A lone tryptophan, the only one in its chain, lines the site where this nanobody is modelled to sit. Around it the surface is mixed: a run of arginines on one side, acidic glutamates on the other, and a few greasy side chains between them. The target is holo-[acyl-carrier-protein] synthase from Ramlibacter, an enzyme that attaches the phosphopantetheine arm to acyl carrier protein.

Target sequence: MHSENLINALSNGLALAGAKVVGLGIDIVHIPRIEESIRRVGVRFEQRMFTPAEAAYARGVPGQQAERLAARFAAKEAAIKALSLSEVGVDWRDIEVVRHDDGACSLALHGKALEAARARGVARALVCLSHDGDYAAAVVAVVSDTAEQEGS

Starting nanobody: EVQLQASGGGFVQPGGSLRLSCAASGYTYDIKAMGWFRQAPGKEREFVSAINIRGGGSTYYADSVKGRFTISRDNSKNTVYLQMNSLRAEDTATYYCAPSLSQDGRIDIDLVEYWGQGTQVTVSS

Predicted starting complex, target first:
Amino acid sequence: MHSENLINALSNGLALAGAKVVGLGIDIVHIPRIEESIRRVGVRFEQRMFTPAEAAYARGVPGQQAERLAARFAAKEAAIKALSLSEVGVDWRDIEVVRHDDGACSLALHGKALEAARARGVARALVCLSHDGDYAAAVVAVVSDTAEQEGS
Amino acid sequence: EVQLQASGGGFVQPGGSLRLSCAASGYTYDIKAMGWFRQAPGKEREFVSAINIRGGGSTYYADSVKGRFTISRDNSKNTVYLQMNSLRAEDTATYYCAPSLSQDGRIDIDLVEYWGQGTQVTVSS
């Protein structure tokens, strides 16, 4: 069931004419682990890991903060894998999940994450979030233009 | 909950070697990486090394230890090791291990949820 949902989400993002997938990442997060981080680290956890907009969304429904933060954390981890950012030293908040009015999510890159994406020829980053039970998951695909990076 | 036990410290002369162990127990399934930190008396705790324990085993090192220290893992024992070679007086510290939510060695010291007991390493000239 999860793989079919992820395939559908990727298909919607990859239906773009002229796009080539150049990176893909997945991450799965145990929501109770995020609850523990919130409890033990306190407000610093939110401030160091999430943008003000991400934190505000997570607090928007009582009792759902941990699952919403877990999904955003999974998206950041998935993006790090998709863009090969582990040694670049990016700020967690340079990878931002943006939720739109229709409930769809997109991924905004800033700072060093954006610079690294541009260096790889990435035109956009696509994200799909889900949760079930005690786990949240995210898939990130990064795409370039189909103009093959041959002699540019 | 998870518990981390660091061991293997001791007294050694400059240029010598030690091997530290960090054994994890309890609910270890959601630990994605483990790292080593150290703290000399009167100084702030600082990052030393980390290893991804749920993926391909990517390793990370502070610049001050690159080429001298090697981190490794034995997932069947829920244990990571730090092989410390070419030890110097400035490596003298209590060494702690800590878990991480991140697979990529991004262990922010201010975000560590659990600290194990430390193990003392003393390098005397």

Numbering runs sequentially along each chain, so the nanobody's numbers follow no antibody scheme. Both the structures and the verdicts on binding are computed from predicted models, not measured at the bench.

In the starting model, the tryptophan is the target's Trp92, and the binder's third loop (CDR3, roughly residues 98 to 114) does most of the touching. Each candidate below changes the best design so far.

What happens with Thr28Trp, Leu101Phe and Asp104Asn together? Thr28, in CDR1, has no lasting contact with the target. In CDR3, Leu101 rests against the target's Arg33 and Phe73, while Asp104 lies by Ile80 and Ser86 with its negative charge close to the target's Glu77.

Prediction: the candidate scores far above the start and becomes the best design so far. Asn104 now sits against the target's Ile80, Gly89 and Trp92, and its side chain hydrogen-bonds to the backbone of Val90. Phe101 keeps Arg33 but not Phe73, and Trp28 still touches nothing lasting. Removing a like charge near Glu77 plausibly helps, though the three mutations can't be separated.

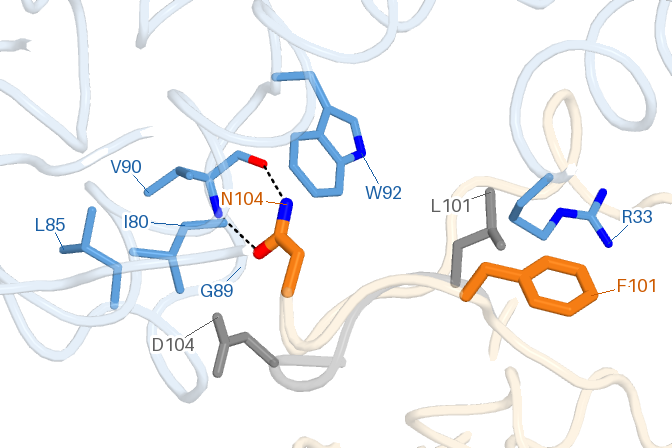
Asp104Asn and Leu101Phe, with the old side chains in gray, the new ones in orange and the target's residues, including Arg33, Ile80, Val90 and Trp92, in blue. Here and below, any dashes link polar atoms that lie close in one sampled model; the text follows the consensus of the predictions, so the two can differ.

Can larger side chains fill the middle of CDR3? This candidate carries Ser102Tyr, Asn104Trp and Leu111Met. Ser102 hydrogen-bonds to the target's Glu77 and touches Trp92; Asn104 has the contacts just described; Leu111 nestles among the target's Phe45, Arg48 and Met49.

Prediction: a loss, so the best design so far stands. Tyr102 finds many new partners, among them the target's Arg33, Ser37, Phe45 and Phe73, and Met111 keeps all of Leu111's. Trp104, however, holds only Trp92, without the hydrogen bond to Val90. That missing bond may matter, but the mutations came as a set.

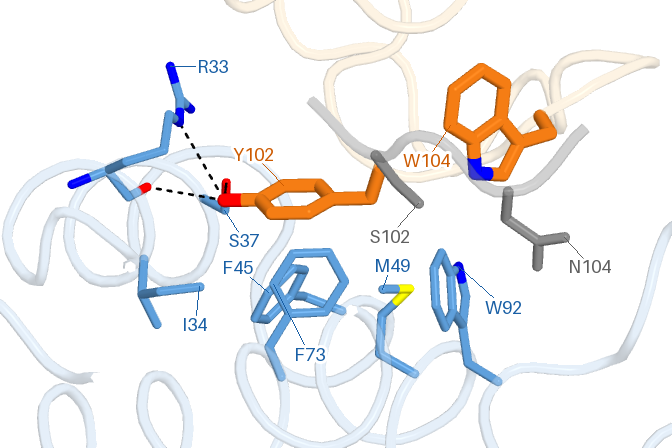
Ser102Tyr and Asn104Trp beside the target's Arg33, Ser37, Phe45, Phe73 and Trp92.

What does a side chain add where there was none? Gly105Leu is the only mutation here. Gly105, in CDR3, pairs with the target's Ser86 backbone to backbone.

Prediction: the candidate is more likely to bind, by the model, and it replaces the best design so far. The backbone pairing with Ser86 survives, and the leucine side chain now lies against that same serine. Extra contact surface is the likely reason, and since the mutation is alone, the credit is its own.

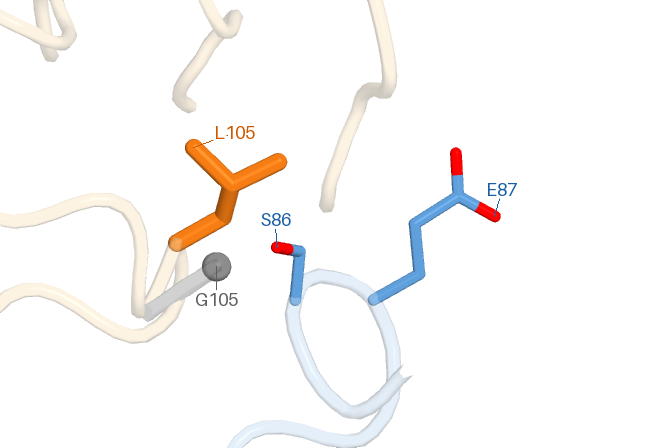
Gly105Leu beside the target's Ser86 and Glu87.

Would a purely greasy residue do better beside the tryptophan? Asn104Ile tests it alone. Asn104 touches the target's Ile80 and Trp92, and its side chain hydrogen-bonds to the backbone of Val90.

Prediction: this one scores below the best design so far, which is kept. Ile104 touches Ile80, Val90 and Trp92, so packing is not what it lacks. It cannot make the side-chain hydrogen bond, and that probably accounts for the loss.

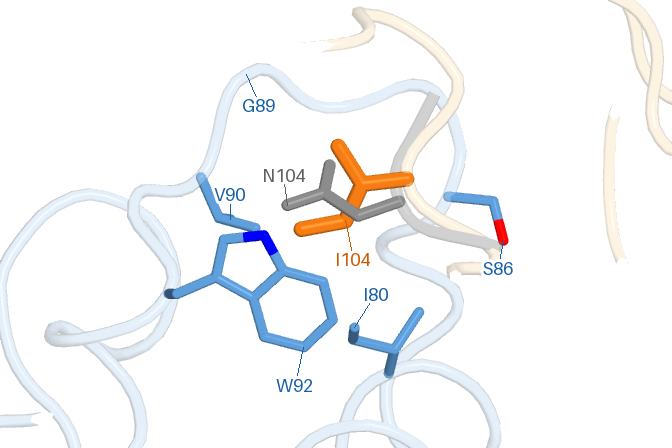
Asn104Ile beside the target's Ile80, Val90 and Trp92.

Does the side chain of Thr59 matter? Thr59Ala trims it. This CDR2 residue hydrogen-bonds to the target's Glu87 through its own backbone.

Prediction: no real change, and the best design so far is not replaced. Ala59 makes the same backbone hydrogen bond, which fits a position where the side chain does little. The binder's Glu1 also gains a salt bridge with the target's Arg40, without a visible benefit.

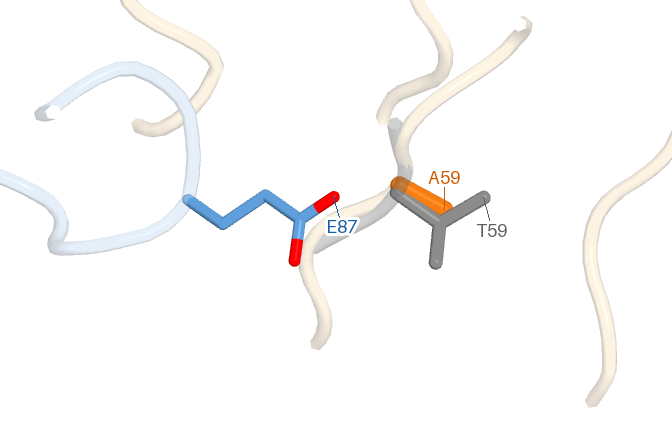
Thr59Ala beside the target's Glu87.

How does CDR3 take three more polar or shorter side chains? The mutations are Leu105Asn, Leu111Glu and Glu113Asp. Leu105 covers the target's Ser86, Leu111 sits among Phe45, Arg48 and Met49, and Glu113 forms a salt bridge with the target's Arg33 and a hydrogen bond with Ser37.

Prediction: a large loss; the best design so far remains. The model no longer places the altered residues reliably, so there are no trustworthy new contacts to read, and nothing shows which mutation did the harm.

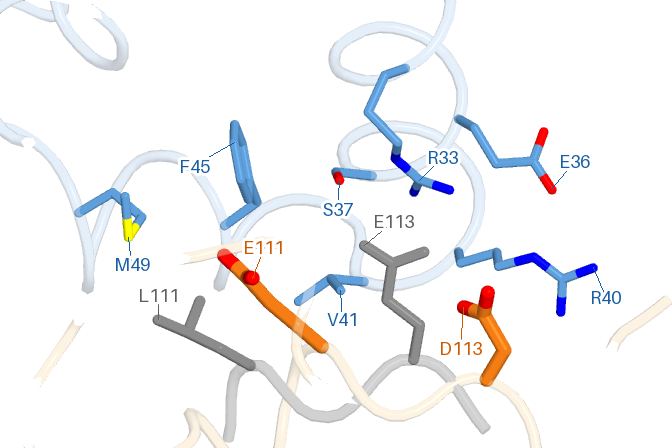
Leu111Glu and Glu113Asp, laid onto the earlier design's pose, near the target's Arg33, Ser37, Phe45 and Met49.

Can aromatic bulk stand in for charge next to arginines? Asp110Trp comes with Ser58His and Phe101Met. Asp110, late in CDR3, forms salt bridges with the target's Arg44 and Arg48. Ser58, in CDR2, touches Glu87, and Phe101 lies on Arg33.

Prediction: the candidate is less likely to bind, by the model, and is set aside. Trp110 leans on the target's Val41, Arg44 and Arg48 but has no salt bridge. His58 gains a hydrogen bond to Glu87, and Met101 reaches Phe73 as well as Arg33. Those local gains don't explain the loss, and no single mutation can be blamed.

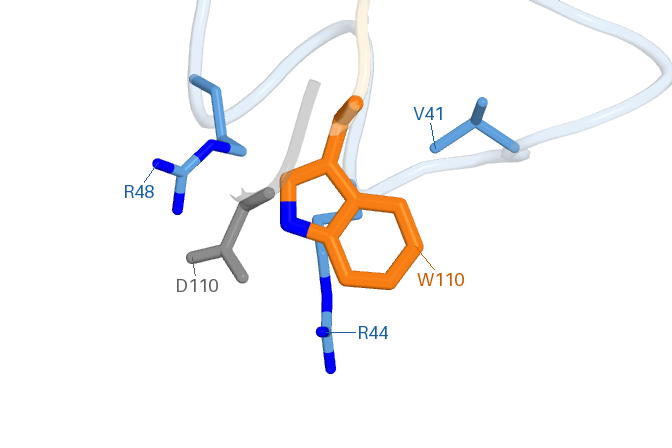
Asp110Trp beside the target's Val41, Arg44 and Arg48.

Is the negative charge at position 110 essential? Asp110Gln removes it and nothing else, giving up the salt bridges with the target's Arg44 and Arg48.

Prediction: about level with the best design so far, which stays in place. Gln110 hydrogen-bonds to Arg44 through both its backbone and its side chain, and still lies against both arginines. A polar side chain seems able to make up for the lost charge here.

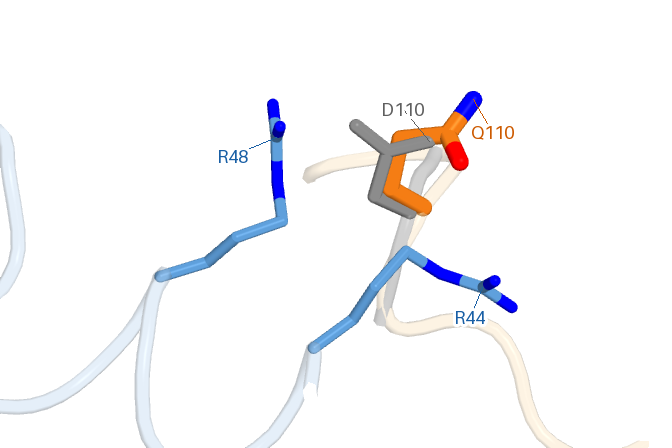
Asp110Gln beside the target's Arg44 and Arg48.

What if 102 turns greasy while 104 shrinks? The mutations are Ser102Ile and Asn104Ser. Ser102 hydrogen-bonds to the target's Glu77 and touches Phe73 and Trp92; Asn104 still bonds to the backbone of Val90.

Prediction: it scores far below the best design so far, which carries on. Ile102 covers the target's Met49, Phe73 and Trp92 but loses the bond to Glu77. Ser104 keeps only Trp92. Contacts from the binder's Thr59 and Tyr60 to the target's Glu87 vanish too. Serine may be too short to do asparagine's job, but the pair leaves that unproven.

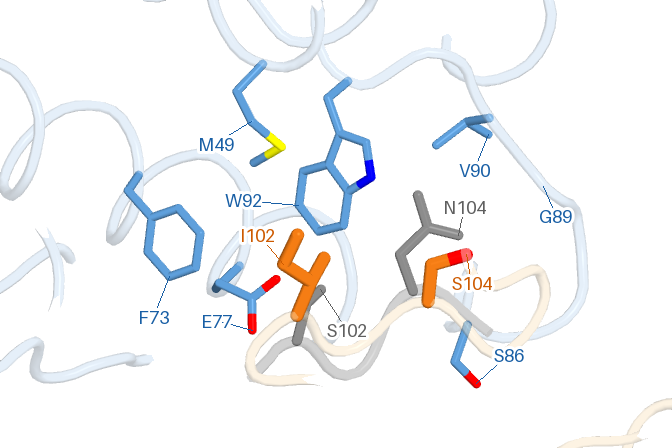
Ser102Ile and Asn104Ser beside the target's Met49, Phe73, Glu77, Val90 and Trp92.

Does it matter how a greasy side chain branches, or which charge sits at 106? This candidate combines Leu105Ile, Arg106Glu and Leu111Ile. The side chain of Arg106 hydrogen-bonds to the backbone of the target's Gly89 and Val90; Leu105 and Leu111 rest on Ser86 and the Phe45 patch.

Prediction: a heavy loss, and the mutations are dropped. Glu106 still touches Gly89 but makes neither hydrogen bond. Ile105 keeps its backbone pairing with Ser86, while Ile111 loses Phe45 and meets Val41. Reversing the charge at 106 is a plausible cause, not an isolated one.

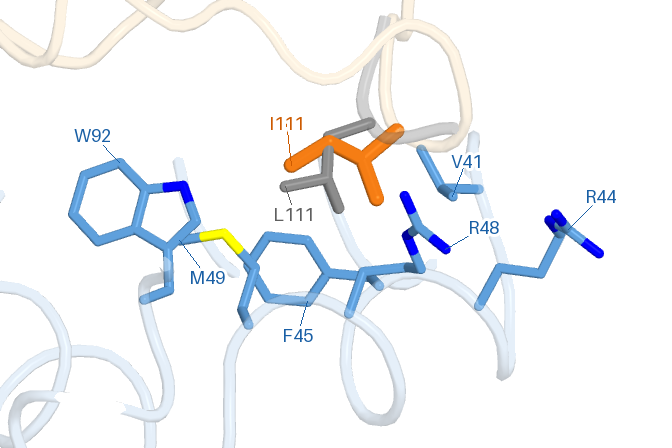
Leu111Ile beside the target's Val41, Phe45, Arg48 and Met49.

Can CDR1 make up for a trimmed glutamate? Asp30Trp is paired with Glu113Ala. The binder's Asp30 lies against the target's Arg33, which also forms a salt bridge with Glu113; Glu113 hydrogen-bonds to Ser37 as well.

Prediction: a loss, leaving the best design so far unchanged. Trp30 moves to the target's His30, and Ala113 touches only Arg40. Alanine can supply neither the charge nor the hydrogen bond, which may explain the result, though Trp30 could share the blame.

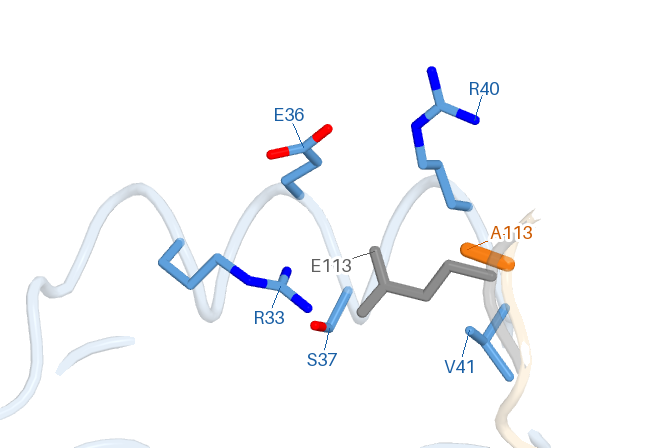
Glu113Ala beside the target's Arg33, Ser37 and Arg40.

Do hydroxyl groups improve three contact positions at once? The mutations are Asp30Tyr, Phe101Tyr and Asn104Thr. Asp30 and Phe101 both lie on the target's Arg33, and Asn104 touches Ile80 and Trp92 while bonding to Val90's backbone.

Prediction: the candidate scores below the best design so far and goes no further. Tyr30 gains a hydrogen bond to the target's His30, and Tyr101 stays on Arg33. Thr104 keeps Trp92 but loses both Ile80 and the bond to Val90, a likely part of the cost.

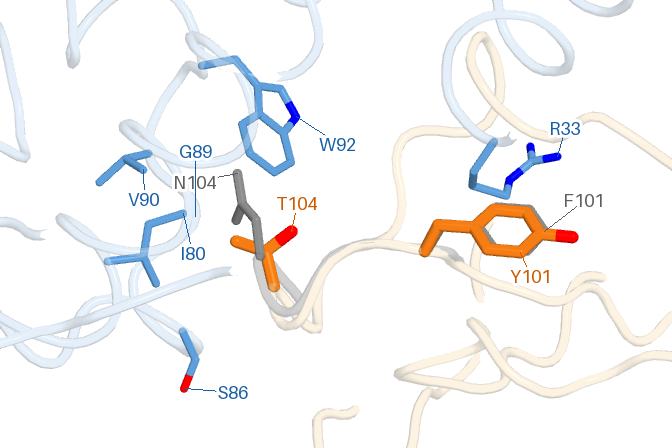
Phe101Tyr and Asn104Thr beside the target's Arg33, Ile80, Val90 and Trp92.

Can position 102 carry a negative charge? Ser102Glu is joined by Ser58Thr. Ser102 touches the target's Phe73 and Trp92 and hydrogen-bonds to Glu77; Ser58 touches Glu87.

Prediction: less likely to bind, by the model, so the earlier design holds. Glu102 lies against Met49, Phe73 and Trp92, without the bond to Glu77. Thr58 behaves much like Ser58. A second acid near Glu77 would be expected to sit poorly, though the mutations were not tested apart.

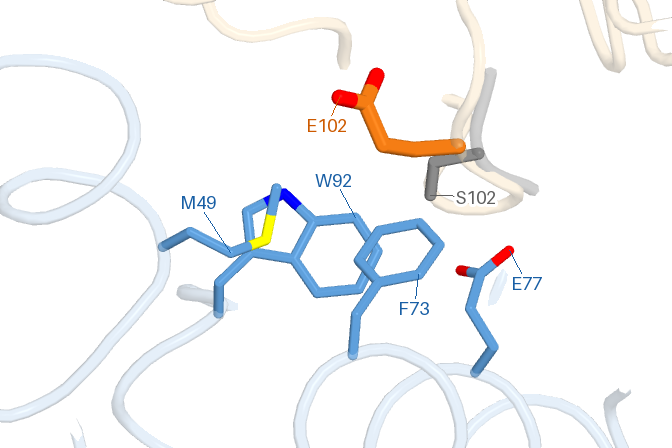
Ser102Glu beside the target's Met49, Phe73, Glu77 and Trp92.

Is Leu111 there for its shape or its greasiness? Leu111Gln, on its own, keeps a similar size but adds polarity next to the target's Phe45, Arg48 and Met49.

Prediction: a loss, and leucine stays. Gln111 touches the same three residues, and its side chain even hydrogen-bonds to the backbone of Arg44. The likely cost is a polar group placed against Phe45 and Met49.

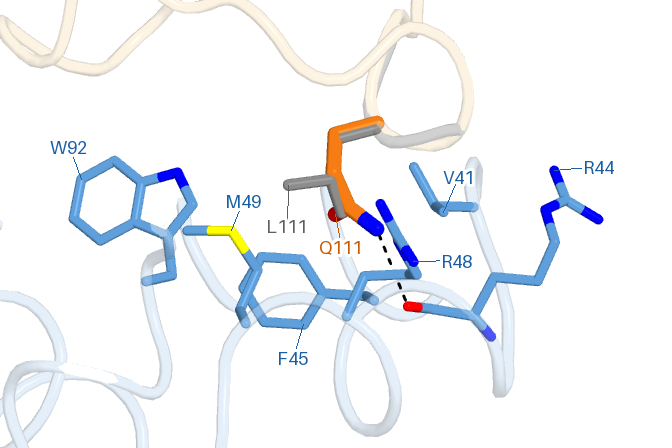
Leu111Gln beside the target's Arg44, Phe45, Arg48 and Met49.

What if two acids and an aromatic are replaced together? The mutations are Phe101Gln, Asp108Gln and Glu113Tyr. Phe101 lies on the target's Arg33, Asp108 forms a salt bridge with Arg48, and Glu113 holds Arg33 and Ser37.

Prediction: far below the best design so far, which is retained. Gln101 hydrogen-bonds to Arg33, but Gln108 has no lasting contact and Tyr113 only grazes Arg33. Losing two negative charges that face arginines is a reasonable explanation, with the shares unknown.

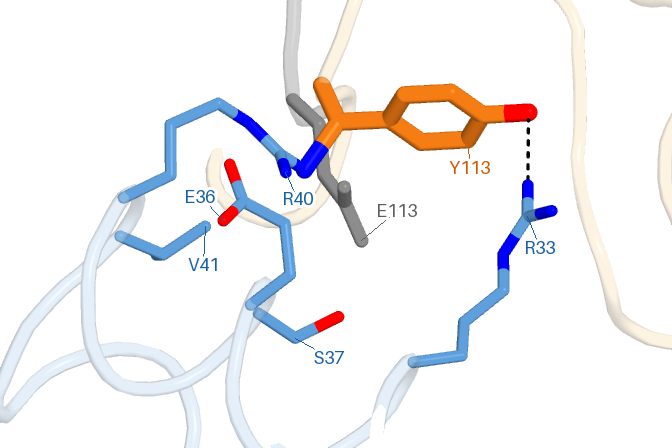
Glu113Tyr beside the target's Arg33, Glu36, Ser37 and Arg40.

Can 102 lose its side chain while 110 gains length? The mutations are Ser102Gly and Asp110Glu. Ser102 has its bond to the target's Glu77 and its contacts with Phe73 and Trp92; Asp110 has its salt bridges with Arg44 and Arg48.

Prediction: a gain, and this candidate becomes the best design so far. Gly102 makes only glancing contact with its old neighbors. Glu110 lies against both arginines but forms a salt bridge with Arg44 alone. Elsewhere, the binder's Arg106 gains a salt bridge with the target's Asp91, which may contribute; the contacts at the two mutated positions don't explain the gain.

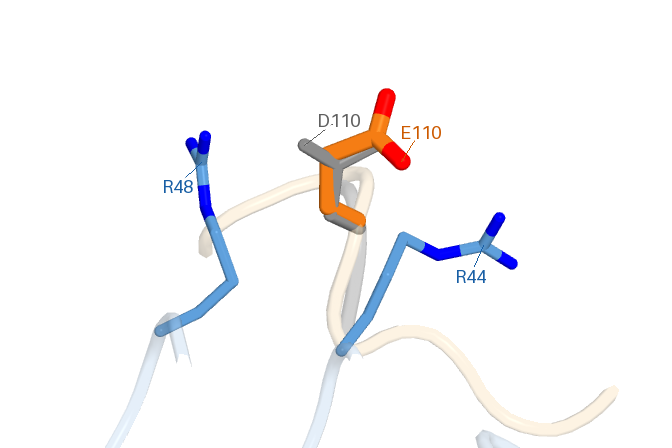
Asp110Glu beside the target's Arg44 and Arg48.

That last candidate is the best overall, predicted to be far better than the start. It carries Thr28Trp, Leu101Phe, Ser102Gly, Asp104Asn, Gly105Leu and Asp110Glu.

Final design: EVQLQASGGGFVQPGGSLRLSCAASGYWYDIKAMGWFRQAPGKEREFVSAINIRGGGSTYYADSVKGRFTISRDNSKNTVYLQMNSLRAEDTATYYCAPSFGQNLRIDIELVEYWGQGTQVTVSS

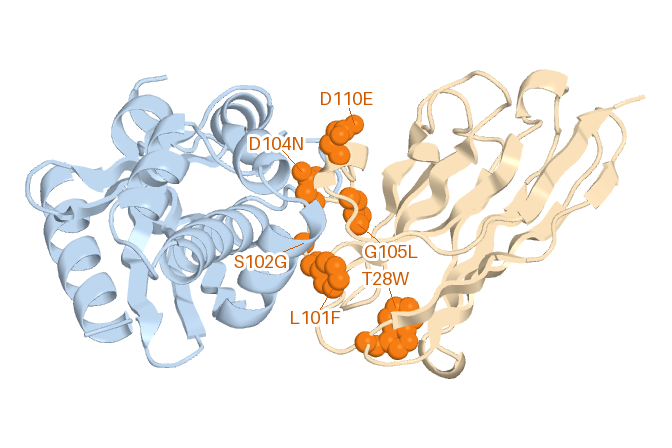
The whole final complex, with the target in pale blue, the binder in pale orange and the side chains that differ from the start as orange spheres.

What does this target want from a binder? The predictions favor a CDR3 that matches each patch in kind. Beside Trp92, position 104 wants a small polar side chain that can reach Val90's backbone, and asparagine is the best found. Isoleucine fails there on its own; tryptophan, serine and threonine appear only in losing combinations. Next to it, leucine at 105 clearly beats glycine, adding cover over Ser86 while keeping the backbone pairing.

Position 111 faces Phe45 and Met49 and favors leucine. Glutamine loses there by itself, while methionine, isoleucine and glutamate appear only in losing sets. The arginines call for acids or, in places, polar groups. Glu113 serves Arg33 and Ser37, and every set that replaces it loses. Asp108 pairs with Arg48. At 110, aspartate and glutamine come out level, and glutamate arrives with a gain it shares with Ser102Gly.

Arg106 suits the stretch from Gly89 to Asp91, and the one set that reverses its charge does badly. Position 102 seems to prefer something small: tyrosine, isoleucine and glutamate all come with losses, glycine with a gain. Phe101 over Arg33 looks sound but was never tested alone. Thr59 works through its backbone, so its side chain is free to change, and Trp28 has no contact that would explain a benefit.

The things to avoid, as far as the model can tell, are acids close to Glu77, polar groups against Phe45 and Met49, and trading a well-placed hydrogen bond for bulk. New contacts alone are a poor guide, since several losing candidates gained them.